The target was a DUF2922 domain-containing protein from Clostridium.

Target sequence: MKYSLILTFLTSNGERSTLTIADVRSDISPEEVAEVVAVILSENIFTTKNGDLTSFKSARFDERRSTTLEVPV

Starting nanobody, numbered sequentially along the chain: EVQLVESGGGLVQPGGSLTLSCAASGFTGMIFVMAWYRQAPGKKRELVAGVQTDGTTLYMDSVKGRFTISRDNAKNSVYLQMNSLRAEDTAVYYCAALYIGRPIRFYWGQGTLVTVSS

The two are predicted to dock like this:
Amino acid sequence: MKYSLILTFLTSNGERSTLTIADVRSDISPEEVAEVVAVILSENIFTTKNGDLTSFKSARFDERRSTTLEVPV
Amino acid sequence: EVQLVESGGGLVQPGGSLTLSCAASGFTGMIFVMAWYRQAPGKKRELVAGVQTDGTTLYMDSVKGRFTISRDNAKNSVYLQMNSLRAEDTAVYYCAALYIGRPIRFYWGQGTLVTVSS
Repeated sequence: MKYSLILTFLTSNGERSTLTIADVRSDISPEEVAEVVAVILSENIFTTKNGDLTSFKSARFDERRSTTLEVPV
Repeated sequence: EVQLVESGGGLVQPGGSLTLSCAASGFTGMIFVMAWYRQAPGKKRELVAGVQTDGTTLYMDSVKGRFTISRDNAKNSVYLQMNSLRAEDTAVYYCAALYIGRPIRFYWGQGTLVTVSS
């Protein structure tokens, strides 16, 4: 089971930019997500071709399950 | 105890090269981003380069083609190879890390001075 945190921001020119944090803890809380968002915005740790990230729009938590199939050959 | 320790700063002539290193210790969770910032006298601290756990890199425009960031996840270390140094690269360089553990926190090193002067 793999979990990813998908964050969507607005850039300074109004475009959307998506950041994916792979392999996060399955129990990450909304409060912890807010802390990540705050650090990303305050420290300006990402620059895009459409400018700096200026505001937060949304977050989602993606779960991936993979199952290996045995194929008789 | 969590620490970021920079090394490799010094005095270099224009056109010269330096390699900065930063070792992270005491981290028990994921460090999502390791980065280098710099602050010149009288100026705001600015991001120079960053690298994510998957190797994705980001550079400020003025250093593209001259600086290379790299990361050794096994050692929790980040490196900045600085080539073709210019006087405007003179600054205190800070290692930084975005820790996605418990608690989530952004950490700073103490800084290492790079002076580019003839």

All structures and changes in binding described here came from computation, not from measurement.

The first mutant carried Ile104Arg, in the binder's CDR3 loop. The isoleucine had rested against Glu32, Glu35 and Val36 on a target helix. The predicted effect was strongly negative, and the starting sequence remained the working design. No reliable bound structure emerged. Although arginine might seem a good partner for two glutamates, the position probably needed a compact nonpolar group to cover the valine and the carbon stems of the acidic side chains.

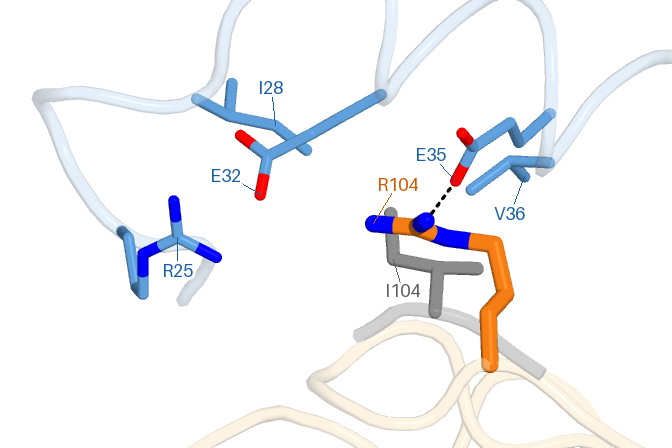
Ile104Arg near target Arg25, Ile28, Glu32, Glu35 and Val36, with the old side chain gray, the new one orange and target residues blue. Each close-up shows one of several predicted models, with close polar atoms joined by dashes; the text goes by what most predictions agree on, which may be fewer bonds.

Gly101Lys added a side chain to a CDR3 residue whose backbone had formed a hydrogen bond with target Arg25. The modelled interface deteriorated, and the mutation was dropped. The mutant could not be placed on the target with confidence. Repulsion between lysine and arginine may have contributed, but so may the loss of glycine, which can adopt backbone angles unfavorable for other residues.

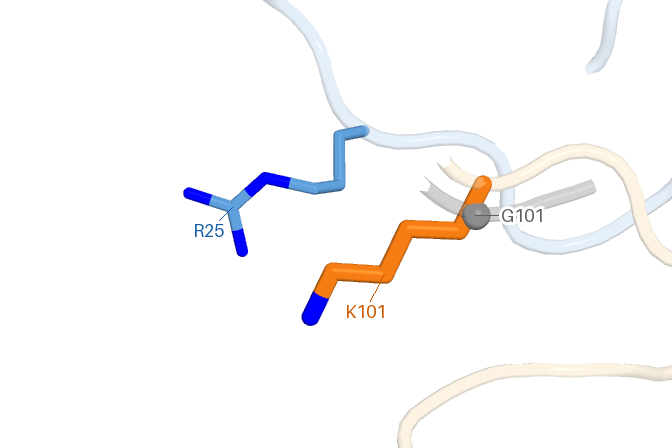
Gly101Lys beside target Arg25.

Phe32Tyr/Gly101Tyr altered the same glycine together with Phe32 in CDR1, whose ring had lain against Leu19 and Ile21 on a target strand. The pair was predicted to be damaging and was not kept. Its binding geometry was uncertain. A hydroxyl on a nonpolar patch and a bulky ring in place of glycine were both plausible costs, but their effects could not be separated.

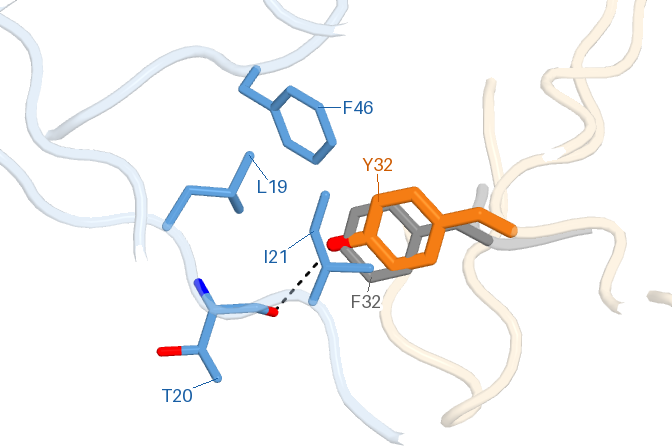
Phe32Tyr with target Leu19, Thr20, Ile21 and Phe46.

Gln52Phe/Gly101Asp placed an acid at the glycine next to target Arg25 and replaced a CDR2 glutamine that had only grazed target Leu19, Thr20 and Phe46. The modelled interaction got weaker, so the working design stayed as it was. There was no dependable complex to inspect. Positive, aromatic and negative replacements for the glycine had now all appeared in poorer mutants, hinting that glycine itself mattered, although Gln52Phe could have shared the blame here.

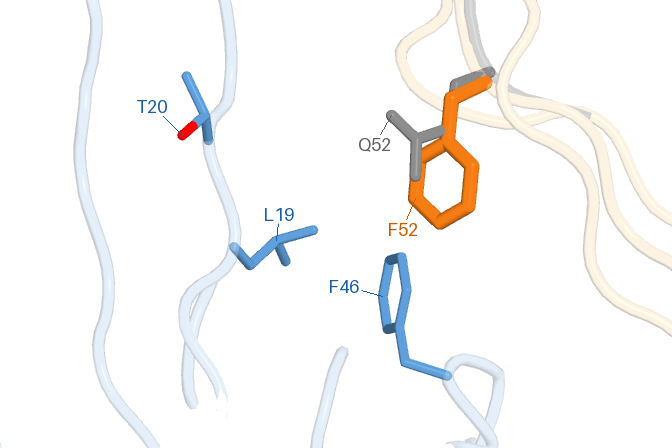
Gln52Phe with target Leu19, Thr20 and Phe46.

Ile100Tyr/Ile104Leu changed two CDR3 residues that had both touched target Val36, with Ile104 also reaching target Glu32 and Glu35. The predicted effect was negative, and both isoleucines stayed. The model gave no trustworthy arrangement of the two proteins. Tyrosine may have been too large, or leucine's different branching may have fitted the helix less well, but neither mutation was tested alone.

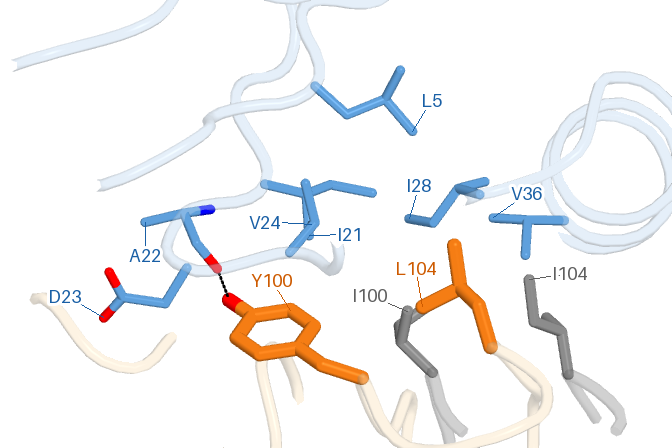
Ile100Tyr/Ile104Leu among target Leu5, Ile21, Ala22, Asp23, Val24, Ile28 and Val36.

Leu98Trp enlarged a CDR3 side chain that had been in contact with Val39 on the target helix. The modelled interface deteriorated, and leucine was retained. The new contacts could not be established, but the fused rings of tryptophan were perhaps too broad for the space between the loop and the helix, or carried a polar NH into nonpolar surroundings.

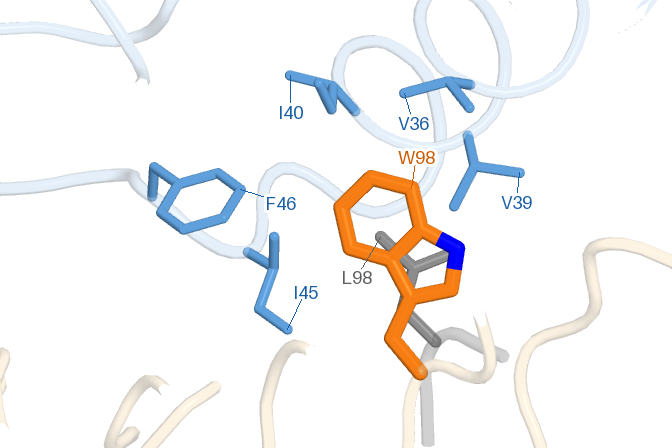
Leu98Trp with target Val36, Val39, Ile40, Ile45 and Phe46.

Ile100Leu changed the shape, but not the size, of a CDR3 side chain lying against target Val36. It was predicted to be advantageous, and this mutant became the working design. Leu100 kept that contact, reached target Ile21 and formed a backbone hydrogen bond to target Arg25, while binder Ile104 gained a contact with target Ile28. Moving the branch point one carbon away from the backbone probably let the loop settle more closely between the target's strand and helix.

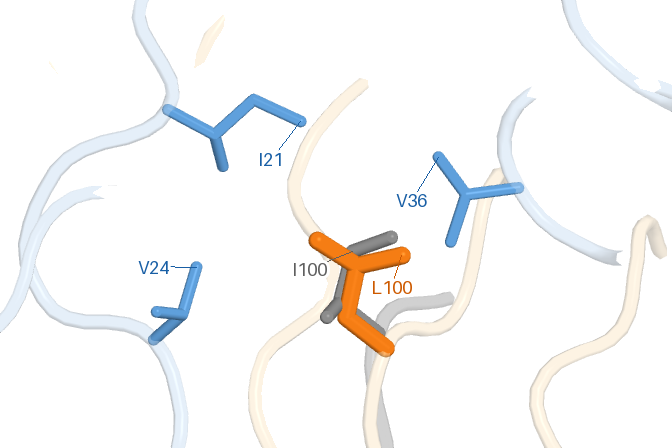
Ile100Leu with target Ile21, Val24 and Val36.

Arg102Ser shortened a CDR3 residue that had formed salt bridges with target Asp27 and Glu32 while lying against the similarly charged target Arg25. The mutation was predicted to be tolerated, with no clear gain, and was not carried forward. Serine made only glancing contact with target Arg25 and Glu32. Relief from repulsion may have offset the lost salt bridges, which in any case often contribute little when exposed to water.

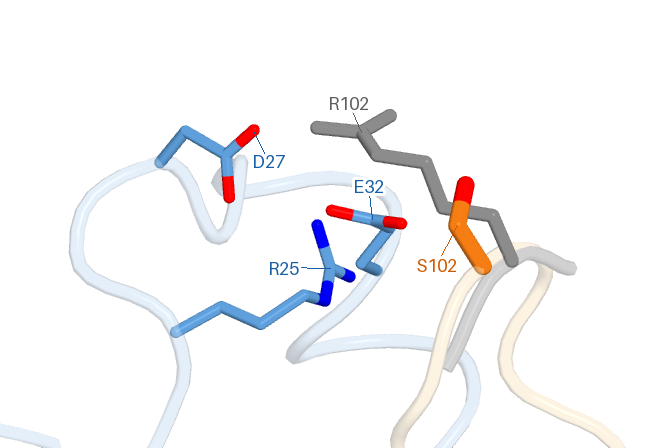
Arg102Ser with target Arg25, Asp27 and Glu32.

Gly101Asp was then made alone, at the glycine whose backbone bonded to target Arg25. The modelled interaction got weaker, and glycine stayed. Aspartate formed a salt bridge with that arginine, but the backbone hydrogen bonds to it from binder positions 100 and 101 both disappeared. Since either charge at position 101 had been unfavorable, the likeliest explanation was that glycine allowed a loop shape worth more than an added ion pair.

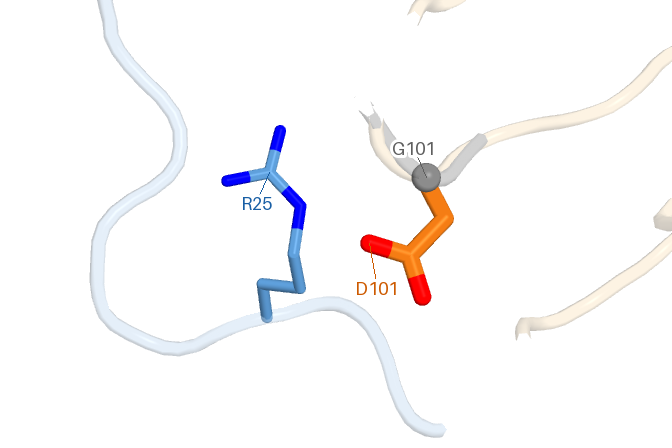
Gly101Asp beside target Arg25.

Leu98Phe introduced a single aromatic ring where the CDR3 leucine had touched target Val39. The modelled interface improved, and the mutation joined Ile100Leu in the working design. Phe98 spanned target Val36, Val39 and Ile40 on the helix and Ile45 in the following loop. Binder Val33 also gained a contact with target Ile45, although Gly101 lost its hydrogen bond to target Arg25 and Ile104 its contact with target Ile28. The ring apparently filled a hydrophobic hollow that leucine had left partly empty and that tryptophan had suited poorly.

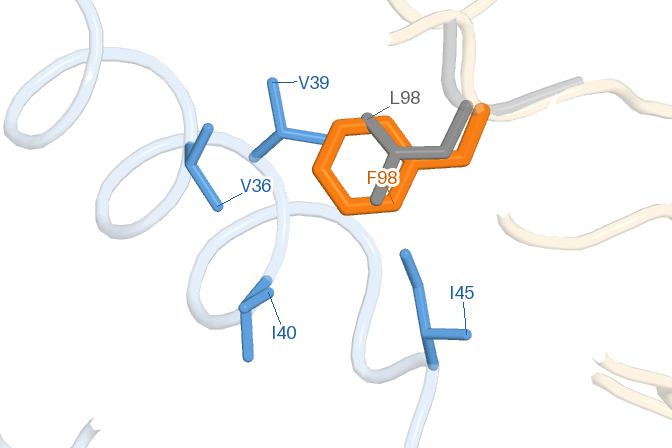
Leu98Phe with target Val36, Val39, Ile40 and Ile45.

Phe98Tyr added a hydroxyl to the ring that sat among target Val36, Val39, Ile40 and Ile45. This was predicted to be severely damaging, so phenylalanine remained. No convincing complex was obtained. The hydroxyl probably had to shed its water without finding a hydrogen bond partner among those nonpolar side chains, and it may also have made the residue too long.

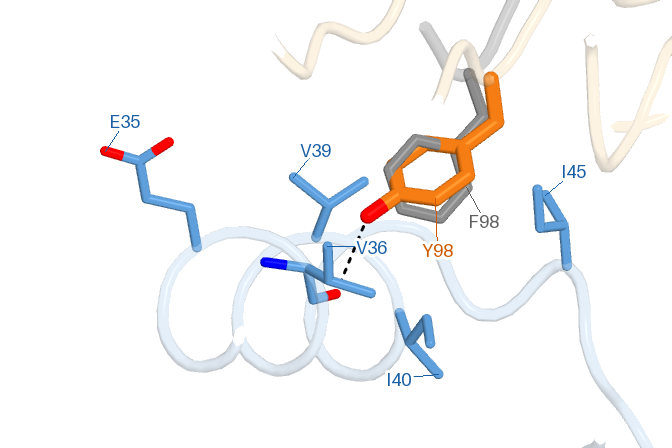
Phe98Tyr with target Glu35, Val36, Val39, Ile40 and Ile45.

Gln52Val/Phe106Met combined mutations in CDR2 and CDR3. The glutamine had brushed target Leu19 and Phe46, and the phenylalanine had covered target Val39, Glu43 and Ile45. The predicted effect was positive, and both mutations entered the working design. Val52 sat against target Phe46, while Met106 kept the partners of the old ring. Elsewhere, binder framework residues Arg45 and Trp108 engaged target Glu43, through a salt bridge and packing respectively. Binder Leu58 reached target Ile45, and binder Val33 lost touch with target Phe46. A small nonpolar valine and a flexible methionine may have let the surfaces approach more closely, but neither could be credited individually.

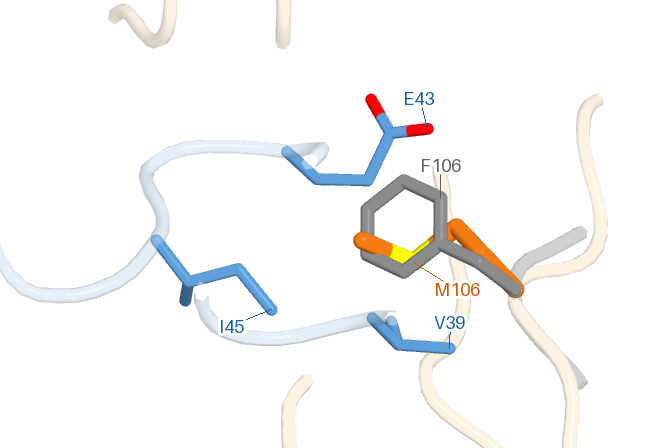
Phe106Met with target Val39, Glu43 and Ile45.

Met106Arg put a positive charge where the methionine had lain across target Val39, Glu43 and Ile45. The modelled interaction got much weaker, and the mutation was discarded. How this mutant would sit on the target was unclear. As at binder position 104, a nearby glutamate probably could not repay the cost of pressing a charged group against hydrophobic neighbors.

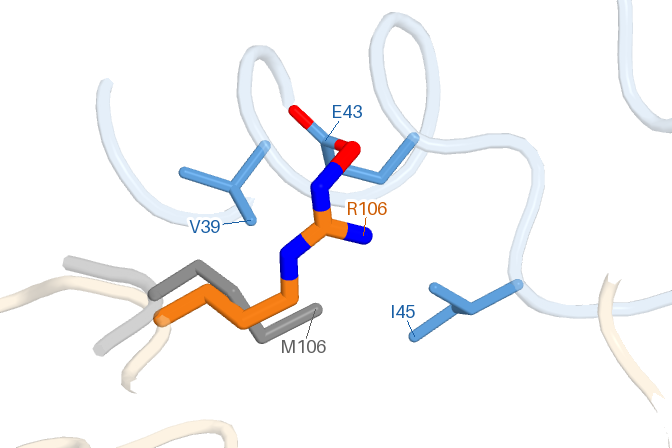
Met106Arg with target Val39, Glu43 and Ile45.

Leu58Trp enlarged a CDR2 residue that had touched Ile45 and Phe46 in a target loop. The modelled interface was essentially as good as before, and the working design kept leucine. Tryptophan preserved both contacts, reached target Thr47 and formed a hydrogen bond to the backbone of target Ile45. Meanwhile, target Phe46 regained binder Val33 as a partner and lost binder Phe32. The position evidently had room for a large ring, but the contacts did not explain why the added interactions brought no benefit.

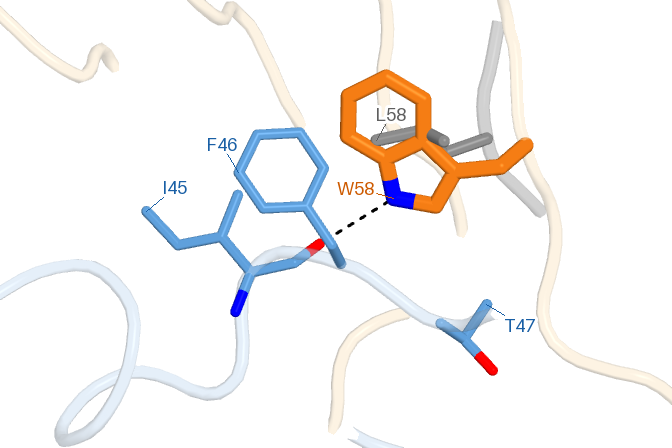
Leu58Trp with target Ile45, Phe46 and Thr47.

Phe32Gln/Ile104Lys made two nonpolar binder residues polar. Phe32 had covered target Leu19, Ile21 and Phe46, and Ile104 had rested on target Glu32, Glu35 and Val36. The modelled interface deteriorated sharply, and neither mutation was kept. No bound arrangement could be assigned with confidence. The resemblance to Ile104Arg suggested that the lysine was costly, although removing the ring from the target strand may have added to the loss.

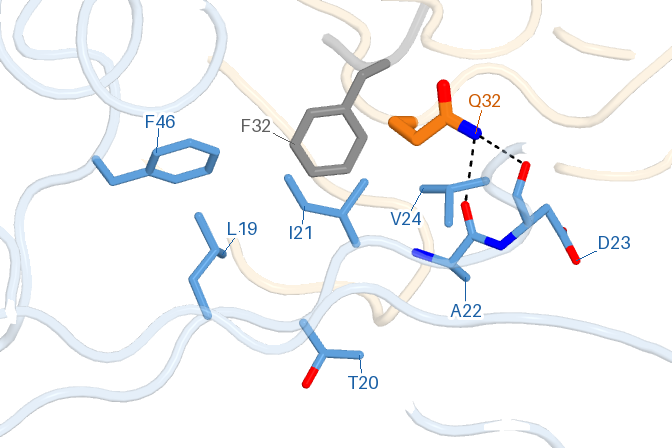
Phe32Gln beside target residues Leu19 through Val24 and Phe46.

Arg102Gly removed the CDR3 side chain that had lain against target Arg25 and paired with target Asp27 and Glu32. It was predicted to be damaging, and arginine stayed. Glycine made no persistent contact with the target, and binder Leu100 lost its backbone hydrogen bond to target Arg25. Because serine had been tolerated in an earlier working design, the missing salt bridges were unlikely to be the whole cause. Two consecutive glycines may have left the loop too mobile.

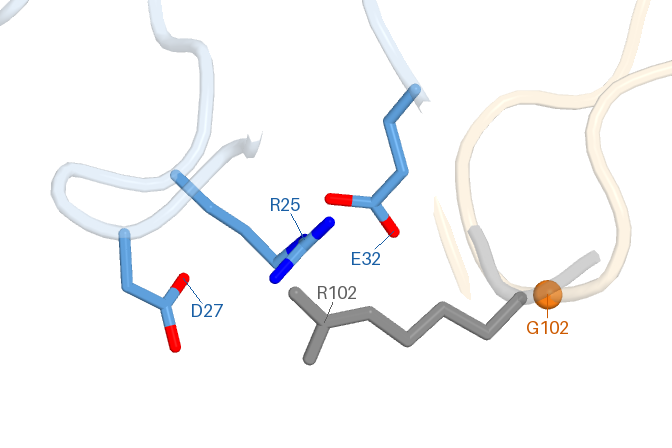
Arg102Gly with target Arg25, Asp27 and Glu32.

The best design overall carried Gln52Val/Leu98Phe/Ile100Leu/Phe106Met. Its interface was modelled with confidence, and its predicted interaction was much stronger than that of the starting nanobody.

Final sequence: EVQLVESGGGLVQPGGSLTLSCAASGFTGMIFVMAWYRQAPGKKRELVAGVVTDGTTLYMDSVKGRFTISRDNAKNSVYLQMNSLRAEDTAVYYCAAFYLGRPIRMYWGQGTLVTVSS

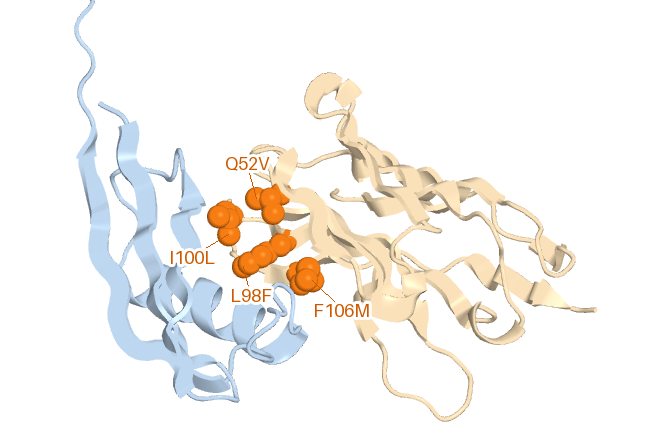
The final complex, with the target pale blue, the binder pale orange and the side chains that differ from the start as orange spheres.

Taken together, the predictions favored a binder that covered the target's nonpolar surface, from Leu19 and Ile21 on the strand, across Val36, Val39 and Ile40 on the helix, to Ile45 and Phe46 in the loop. CDR3 supplied much of that cover, with phenylalanine at 98, leucine at 100, isoleucine at 104 and methionine at 106, the methionine having been assessed only alongside valine at 52. Binder Phe32, Val33, Leu47, Val52 and Leu58 completed the patch, and position 58 also accepted tryptophan. Polar contacts bordered it: binder Tyr37 and Arg45 held target Glu43, and the Leu100 backbone bonded to target Arg25.

The predictions also favored glycine at binder position 101 and arginine or serine, rather than glycine, at 102, probably for the sake of loop shape. They argued against tryptophan or tyrosine at 98 and, especially, against positive charges at 104 or 106, where nonpolar side chains were preferred despite the target's nearby glutamates.